# Substitutions in a minibinder against a thioredoxin domain-containing protein

The target is a thioredoxin domain-containing protein from Aspergillaceae.

Target sequence: MPVQTLQDPGEVFEAIKESPKSVVVHYWAPWMGPESPFTPIFLEADDNRGGEVTFVIVDSGFIHPQHSPDEMPLTVLYRDGEEVETAPFDPEETEELISRA

Starting binder sequence: QLSKAARKQLRKEVVEFDLEMVLLNLKAVREENLSKSEARQKLRYMIRDAKRARKYAKKAYAGEDSPSRHRTFALIEDVEARIKALKKSLQ

Computed backbone of the complex, before any changes:
């Protein structure tokens, strides 16, 4: 299964810090609904680029240490364990972020 | 990459999410004991959300004349008017 949905902060940290590839994480909180409407964007992206880029969906009440809850839902691009770019809950900006991953 | 139909549906879902958040924030400002600074922060998010809702409603409902379109744009106009009134009250 190329796209993973993670609920544990340790797993999210491991995916970000240990991957030799770019990592794109979509942060979705459960109070917003059971699944992100952006899931199809990430499934499609993984079909095309899963060999180059790791895609993760966070499906929990995870509080991001560097981002306000009011910024959620949020997509973040990581390289070498560092945040490179963010996209808000906007399909066009999210697809543009993925293209730069 | 998404099909045209999937992209249209996604855009409608973004509109619905943004409008729901604006309505919740309008309710919070009215009913909670928010500081002026807190209310201004929620106002900034409401302006952002309403702008995005209008952007994607135009795209999602392009070429569609439906009760859903009419309800959506009516709600957008309502929340925009309420945001404008709130902005004036917080000057």

All structures and effects on binding described here are computed predictions, and none has been measured in an experiment.

## 1. V14E and K59I

Q: In the starting binder, the first template, Val14 in helix 1 rests against target Phe38, Phe89 and Pro91, while Lys59 in helix 2 forms a salt bridge with target Glu92. What do V14E and K59I do together?

A: The design is far less likely to bind, by the model, and has no reliable bound structure. Burying a charge among nonpolar rings is a plausible cause, although K59I may contribute. The template stays.

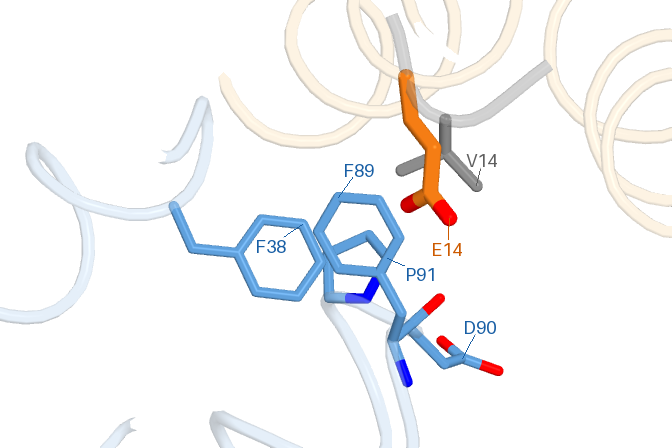
V14E is shown with the old side chain in gray, the new one in orange, and target Phe38, Phe89, Asp90 and Pro91 in blue. Throughout, dashed lines are the polar contacts of just the one model drawn; the text counts only contacts that most of the models share.

## 2. L10Y and E13L

Q: In helix 1, binder Leu10 touches target Pro37, Phe38, Ile41 and Pro91, and binder Glu13 leans on the same Pro37. How do L10Y and E13L fare?

A: The pair is predicted to diminish binding greatly and is dropped. The model cannot place the binder with confidence. Tyrosine may be too bulky for leucine's hydrophobic niche, but neither substitution is tested alone.

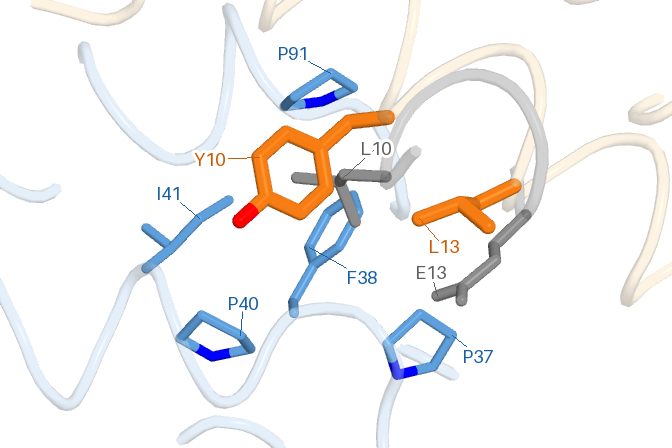
L10Y and E13L appear beside target Pro37, Phe38, Pro40, Ile41 and Pro91.

## 3. R52P and K55E

Q: In helix 2, binder Arg52 lies against target Phe89 and Asp90 and hydrogen-bonds to the Phe89 backbone. Binder Lys55 forms salt bridges with target Asp90 and Glu92. What follows from R52P and K55E?

A: This design is predicted to bind much more weakly, so the template stands. No dependable complex emerges. Proline probably disrupts the helix, and glutamate would face acidic residues that repel it; either could suffice.

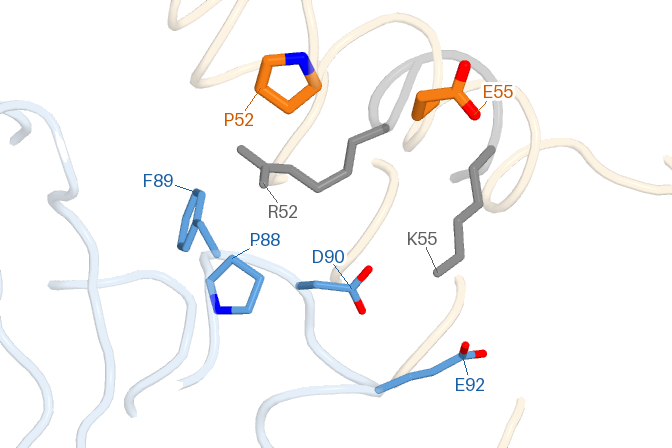
R52P and K55E are shown with target Pro88, Phe89, Asp90 and Glu92.

## 4. Q1S and Q41R

Q: The binder's N-terminal Gln1 only grazes target Glu44 and Asn48, and its Gln41 in helix 2 has no lasting target contact. What is the effect of Q1S and Q41R?

A: They are predicted to boost binding, and both enter the template. Binder Ser1 makes a backbone hydrogen bond with target Glu44, and binder Arg41 forms a salt bridge with target Asp70, though binder Leu2 loses touch with target Ile41. A positive charge plausibly suits this acidic spot, but either substitution could supply the gain.

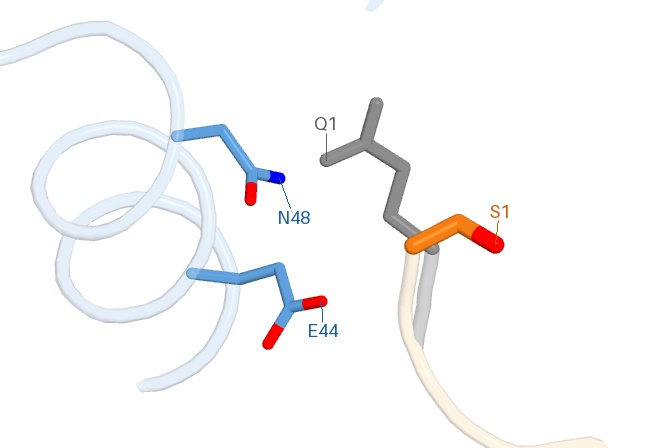
Q1S is shown near target Glu44 and Asn48.

## 5. K59T

Q: Binder Lys59 pairs with the charge of target Glu92. What does K59T do by itself?

A: Binding is predicted to be far weaker, and the template keeps lysine. The new contacts cannot be assigned. Threonine branches at its beta carbon and is a poor helix former, so it may unsettle helix 2; the lost salt bridge need not be the whole explanation.

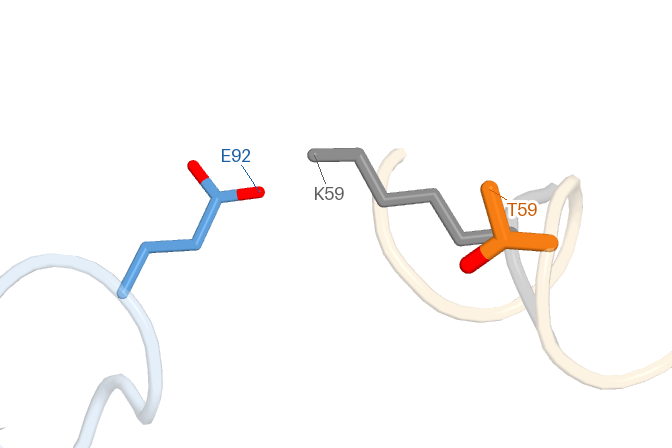
K59T is shown opposite target Glu92.

## 6. E13W and Y45T

Q: Binder Glu13 touches target Pro37, and binder Tyr45 in helix 2 rests on target Asp70. How does a design with E13W and Y45T compare?

A: By the model, it is much less likely to bind, and it is set aside. Its position on the target is uncertain. The large tryptophan may crowd the target loop at Pro37, although its effect cannot be separated from that of Y45T.

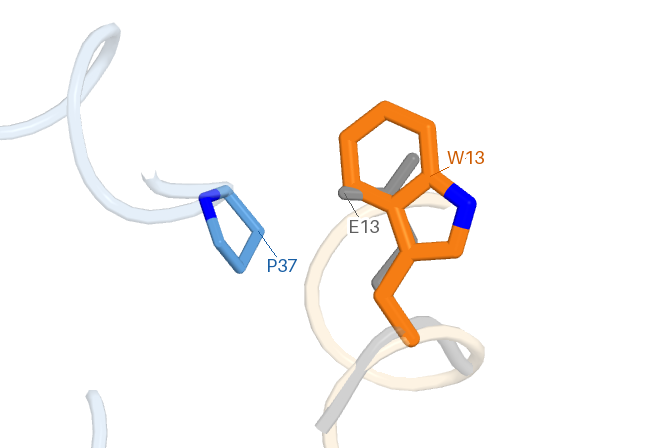
E13W appears next to target Pro37.

## 7. S1Y and K59N

Q: Binder Ser1 has a backbone hydrogen bond with target Glu44, and binder Lys59 bridges to target Glu92. What happens with S1Y and K59N?

A: A large loss of binding is predicted, and neither is kept. The model finds no convincing arrangement. Asparagine, like threonine, is uncharged and favors helices poorly, which may matter at position 59, though a bulky terminal tyrosine could also interfere.

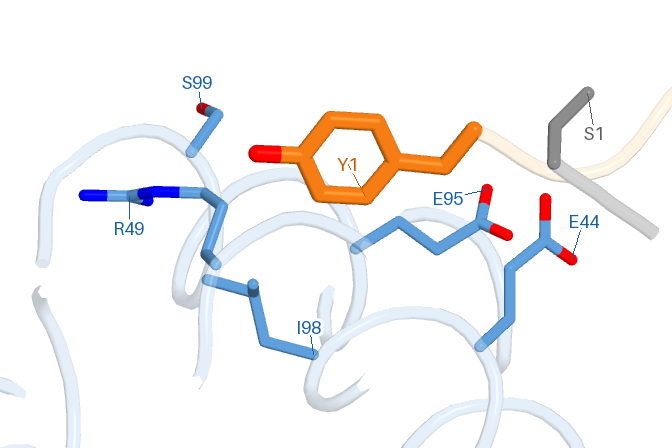
S1Y is shown with target Glu44, Arg49, Glu95, Ile98 and Ser99.

## 8. Y45N and K59R

Q: Binder Tyr45 sits against target Asp70, while binder Lys59 pairs with target Glu92. What do Y45N and K59R bring?

A: Predicted binding is about the same, so the template stays. Binder Arg59 preserves the salt bridge, and binder Asn45 only brushes target Asp70. Arginine seems a fair stand-in for lysine, and the ring at position 45 appears dispensable.

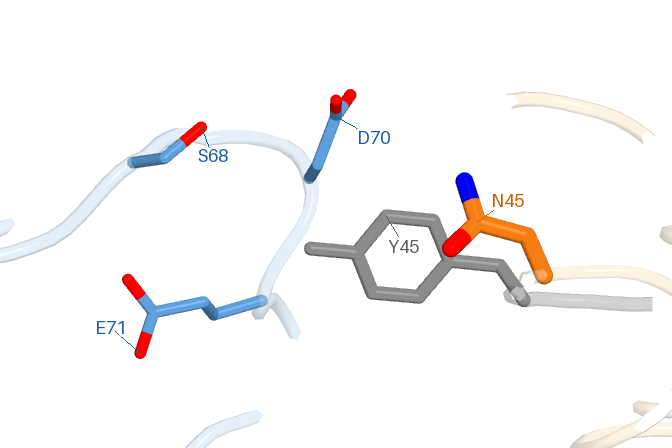
Y45N is shown beside target Ser68, Asp70 and Glu71.

## 9. R48E and R52M

Q: From helix 2, binder Arg48 hydrogen-bonds to the backbone of target Asp70. Binder Arg52 does likewise with target Phe89 and lies against it and Asp90. What comes of R48E and R52M?

A: The design is predicted to bind far more weakly and is discarded. It yields no trustworthy complex. Neither new side chain can donate a hydrogen bond, and the shift toward negative charge probably suits this acidic surface poorly.

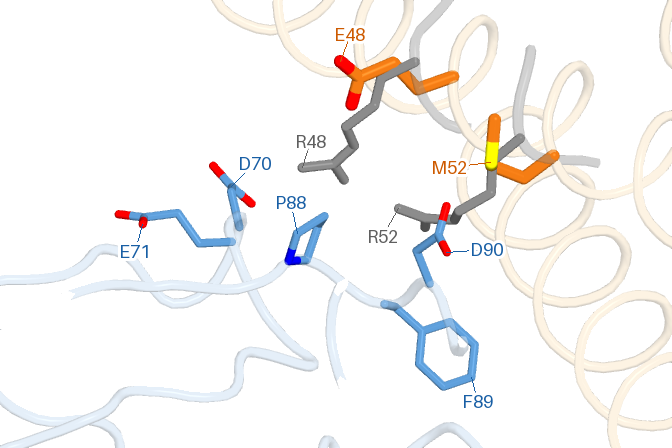
R52M and R48E appear with target Asp70, Glu71, Pro88, Phe89 and Asp90.

## 10. R48N and K55N

Q: Binder Arg48 reaches the backbone of target Asp70, and binder Lys55 pairs with target Asp90 and Glu92. How do R48N and K55N affect the design?

A: The model makes it far less likely to bind, leaving the template as it is. No bound structure is well supported. Asparagine can donate hydrogen bonds but is short and neutral, suggesting that reach or charge matters at one or both positions.

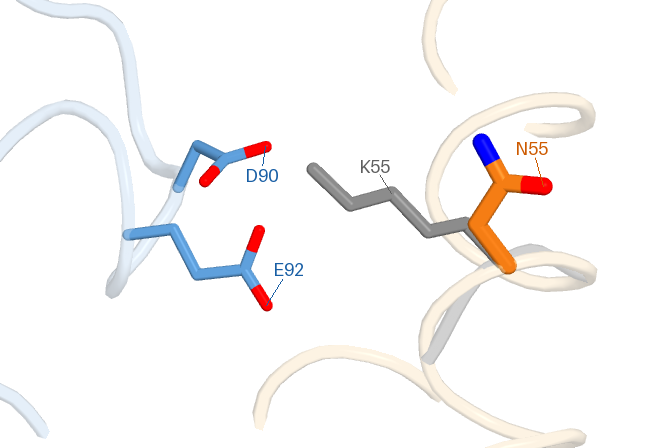
K55N is overlaid on the template's pose, with target Asp90 and Glu92.

## 11. R11Y

Q: Binder Arg11 in helix 1 forms a salt bridge with target Glu92. What does R11Y do?

A: The design is predicted to bind more tightly and becomes the template. Binder Tyr11 now lies against target Pro91. Aromatic rings pack well on proline, and the old salt bridge may be expendable because binder Lys55 and Lys59 already serve target Glu92.

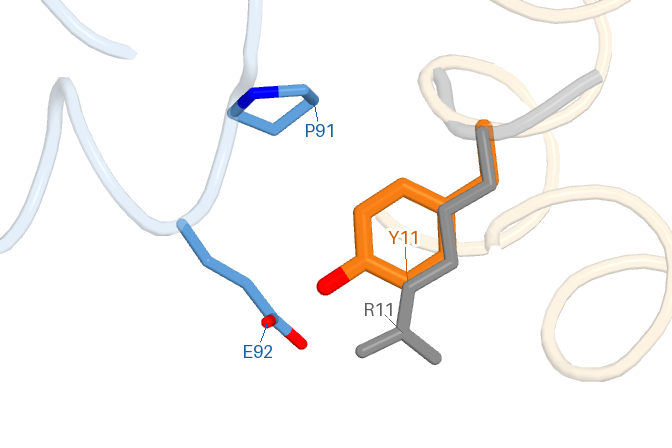
R11Y is shown with target Pro91 and Glu92.

## 12. Y56A

Q: Binder Tyr56 in helix 2 covers target Asp90, Pro91 and Glu92, hydrogen-bonding to Asp90 and to the Glu92 backbone. What results from Y56A?

A: It is predicted to diminish binding sharply, so tyrosine stays. Binder Ala56 makes no stable target contact. Binder Leu10 also leaves target Pro37, and binder Arg52 loses its hydrogen bond to target Phe89 and its packing on Asp90. Binder Tyr11 takes over the hydrogen bonds to target Asp90 and Glu92, apparently without making up the loss. The ring at position 56 probably steadies its neighbors as well as gripping the loop.

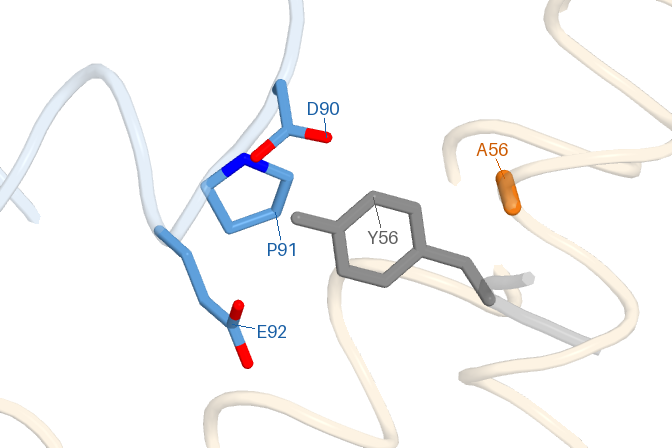
Y56A appears beside target Asp90, Pro91 and Glu92.

## 13. K8R

Q: Binder Lys8 in helix 1 has no persistent contact with the target. How does K8R fare?

A: Predicted binding is essentially unchanged, and the substitution is not adopted. Arginine finds no partner either, as might be expected of a conservative swap outside the interface.

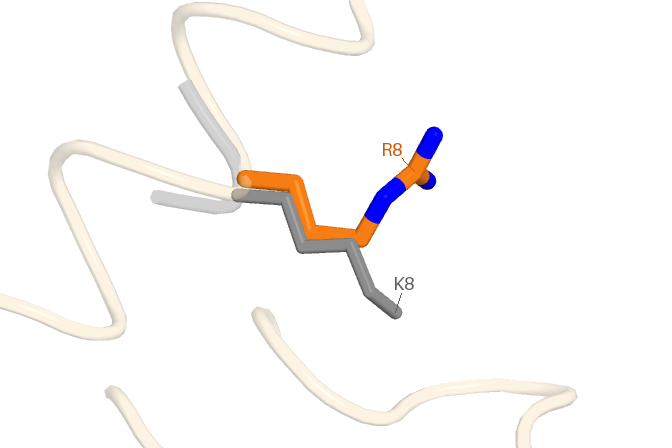
K8R is shown with no target residue near enough to draw.

## 14. S1Q and F17Q

Q: Binder Ser1 makes a backbone hydrogen bond with target Glu44, and binder Phe17 in helix 1 touches target Met32 and Phe89. What do S1Q and F17Q do?

A: By the model, the design is about as likely to bind as the template, which stays. Binder Gln1 merely skims target Glu44 and Asn48. Binder Gln17 still touches target Met32 and Phe89 and adds a hydrogen bond to the Met32 backbone, perhaps offsetting the lost ring. The tolerated reversion hints that Q41R matters more than Q1S in design 4, though effects could cancel here.

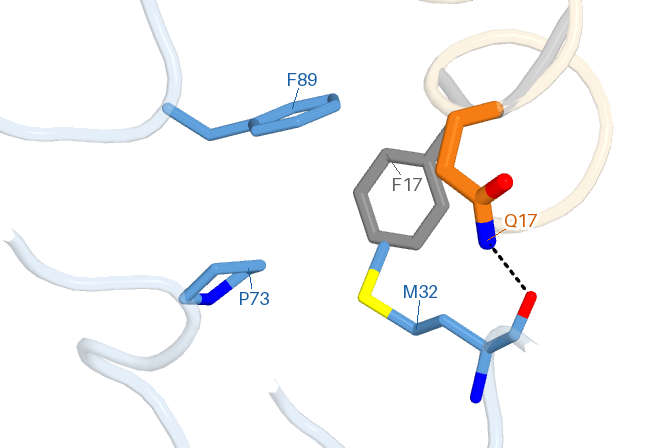
F17Q is shown among target Met32, Pro73 and Phe89.

## 15. E20R and Y45V

Q: Binder Glu20 in helix 1 lacks a regular target partner, and binder Tyr45 both touches and hydrogen-bonds to target Asp70 in this template. What follows from E20R and Y45V?

A: Tighter binding is predicted, and both are carried forward. Binder Arg20 hydrogen-bonds to the backbone of target Met32, while binder Val45 keeps the packing on target Asp70 without the hydrogen bond. Arginine's reach and charge may explain the gain, but no design isolates it.

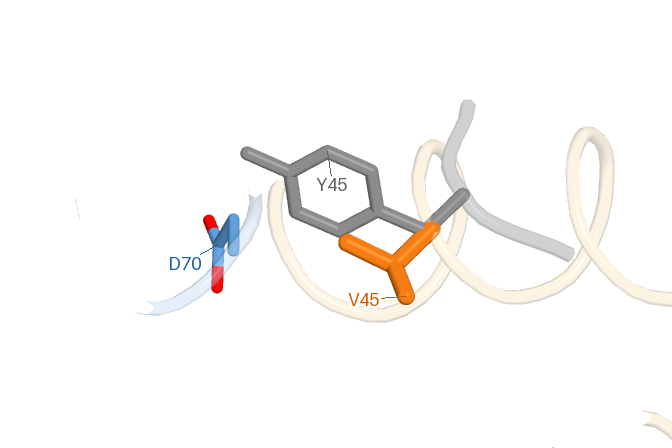
Y45V is shown against target Asp70.

## 16. L24Q and N33K

Q: Neither binder Leu24 in helix 1 nor binder Asn33 in a loop holds on to the target. What is the effect of L24Q and N33K?

A: The model sees little difference in binding, and the template is retained. Both new side chains stay unengaged, which probably explains the tolerance.

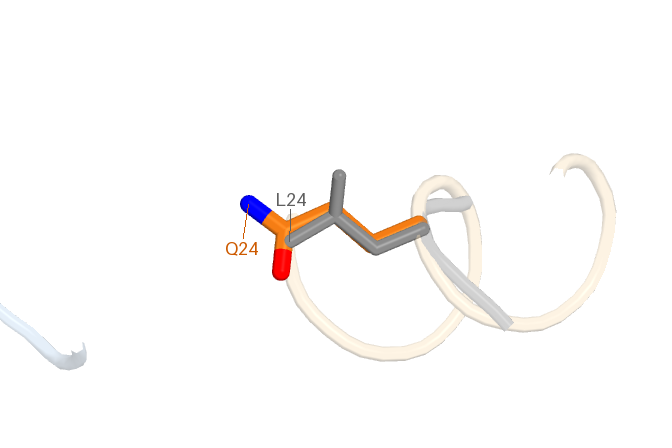
L24Q is shown without target residues, as none is close enough.

## 17. V45L and K59L

Q: Binder Val45 touches target Asp70, and binder Lys59 lies along target Glu92 and forms a salt bridge with it. What happens with V45L and K59L?

A: Predicted binding holds roughly level, and neither is adopted. Binder Leu45 still meets target Asp70, while binder Leu59 scarcely reaches target Glu92. The salt bridge is therefore not essential in this design. Leucine, like lysine and arginine, favors helices more than threonine, asparagine or isoleucine do, which may explain the pattern at position 59. The changed template or V45L could also cushion the loss.

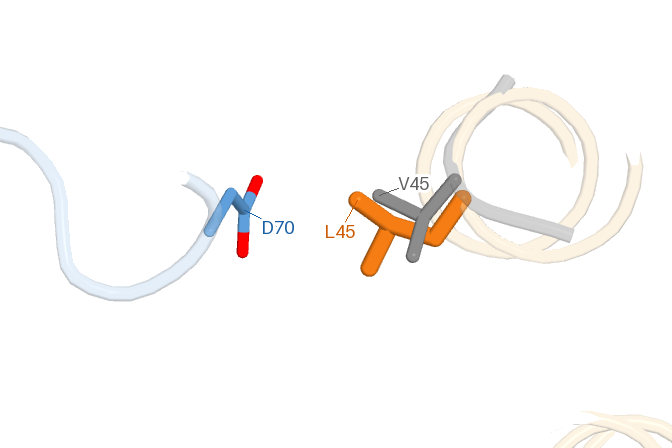
V45L appears next to target Asp70.

## 18. A5K and L24Q

Q: Binder Ala5 and Leu24, both in helix 1, make no sustained target contact. How does a design with A5K and L24Q compare?

A: It is predicted to bind about as tightly as the template, which stands. Neither new residue engages the target, suggesting that extra positive charge does little without a partner.

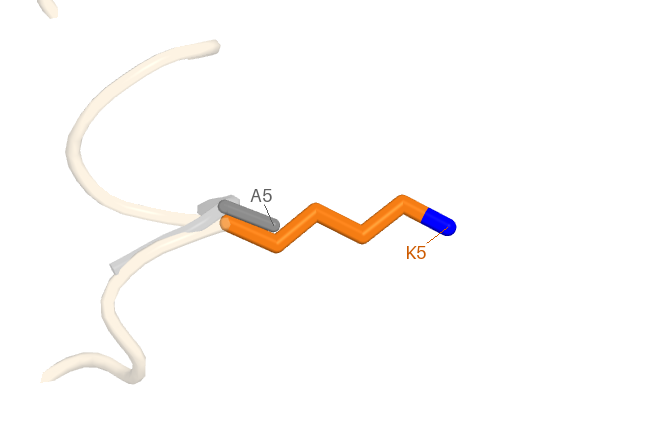
A5K is shown with no target residue in drawing range.

## What the predictions favor

The best design overall is design 15, which carries Q1S, R11Y, E20R, Q41R and Y45V and is predicted to bind far more tightly than the starting binder.

Final binder sequence: SLSKAARKQLYKEVVEFDLRMVLLNLKAVREENLSKSEARRKLRVMIRDAKRARKYAKKAYAGEDSPSRHRTFALIEDVEARIKALKKSLQ

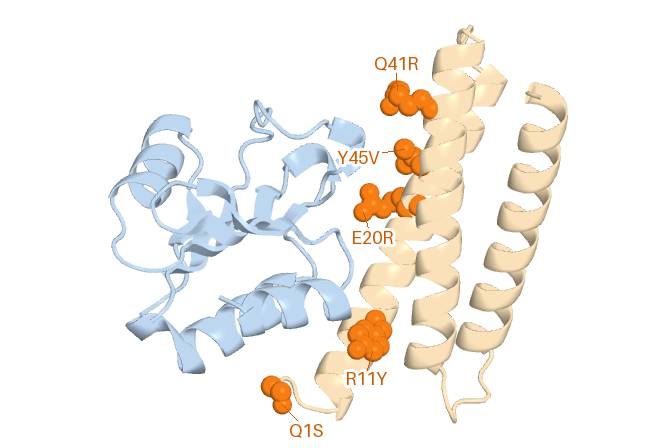
The final complex has the target in pale blue and the binder in pale orange, with side chains that differ from the start as orange spheres.

The predictions favor a nonpolar center, with binder Leu10 and Val14 on the patch formed by target Pro37, Phe38, Ile41, Phe89 and Pro91. Tyrosines at binder positions 11 and 56 suit the region around target Pro91, and each is supported by a single substitution.

Around this center, the model prefers long, positive side chains. Binder Arg41 and Lys55 pair with target Asp70 and with Asp90 and Glu92, respectively, while binder Arg20, Arg48 and Arg52 reach the target backbone at Met32, Asp70 and Phe89. The evidence for these comes from paired substitutions. Binder position 59 appears to want a helix-favoring residue, position 17 accepts phenylalanine or glutamine, and position 45 tolerates varied side chains.

The predictions argue most directly against alanine at binder position 56 and threonine at 59. Less certainly, they disfavor a charge at 14, bulky rings at 10 or 13, proline within helix 2, and acidic or neutral replacements for the basic residues at 48, 52 and 55.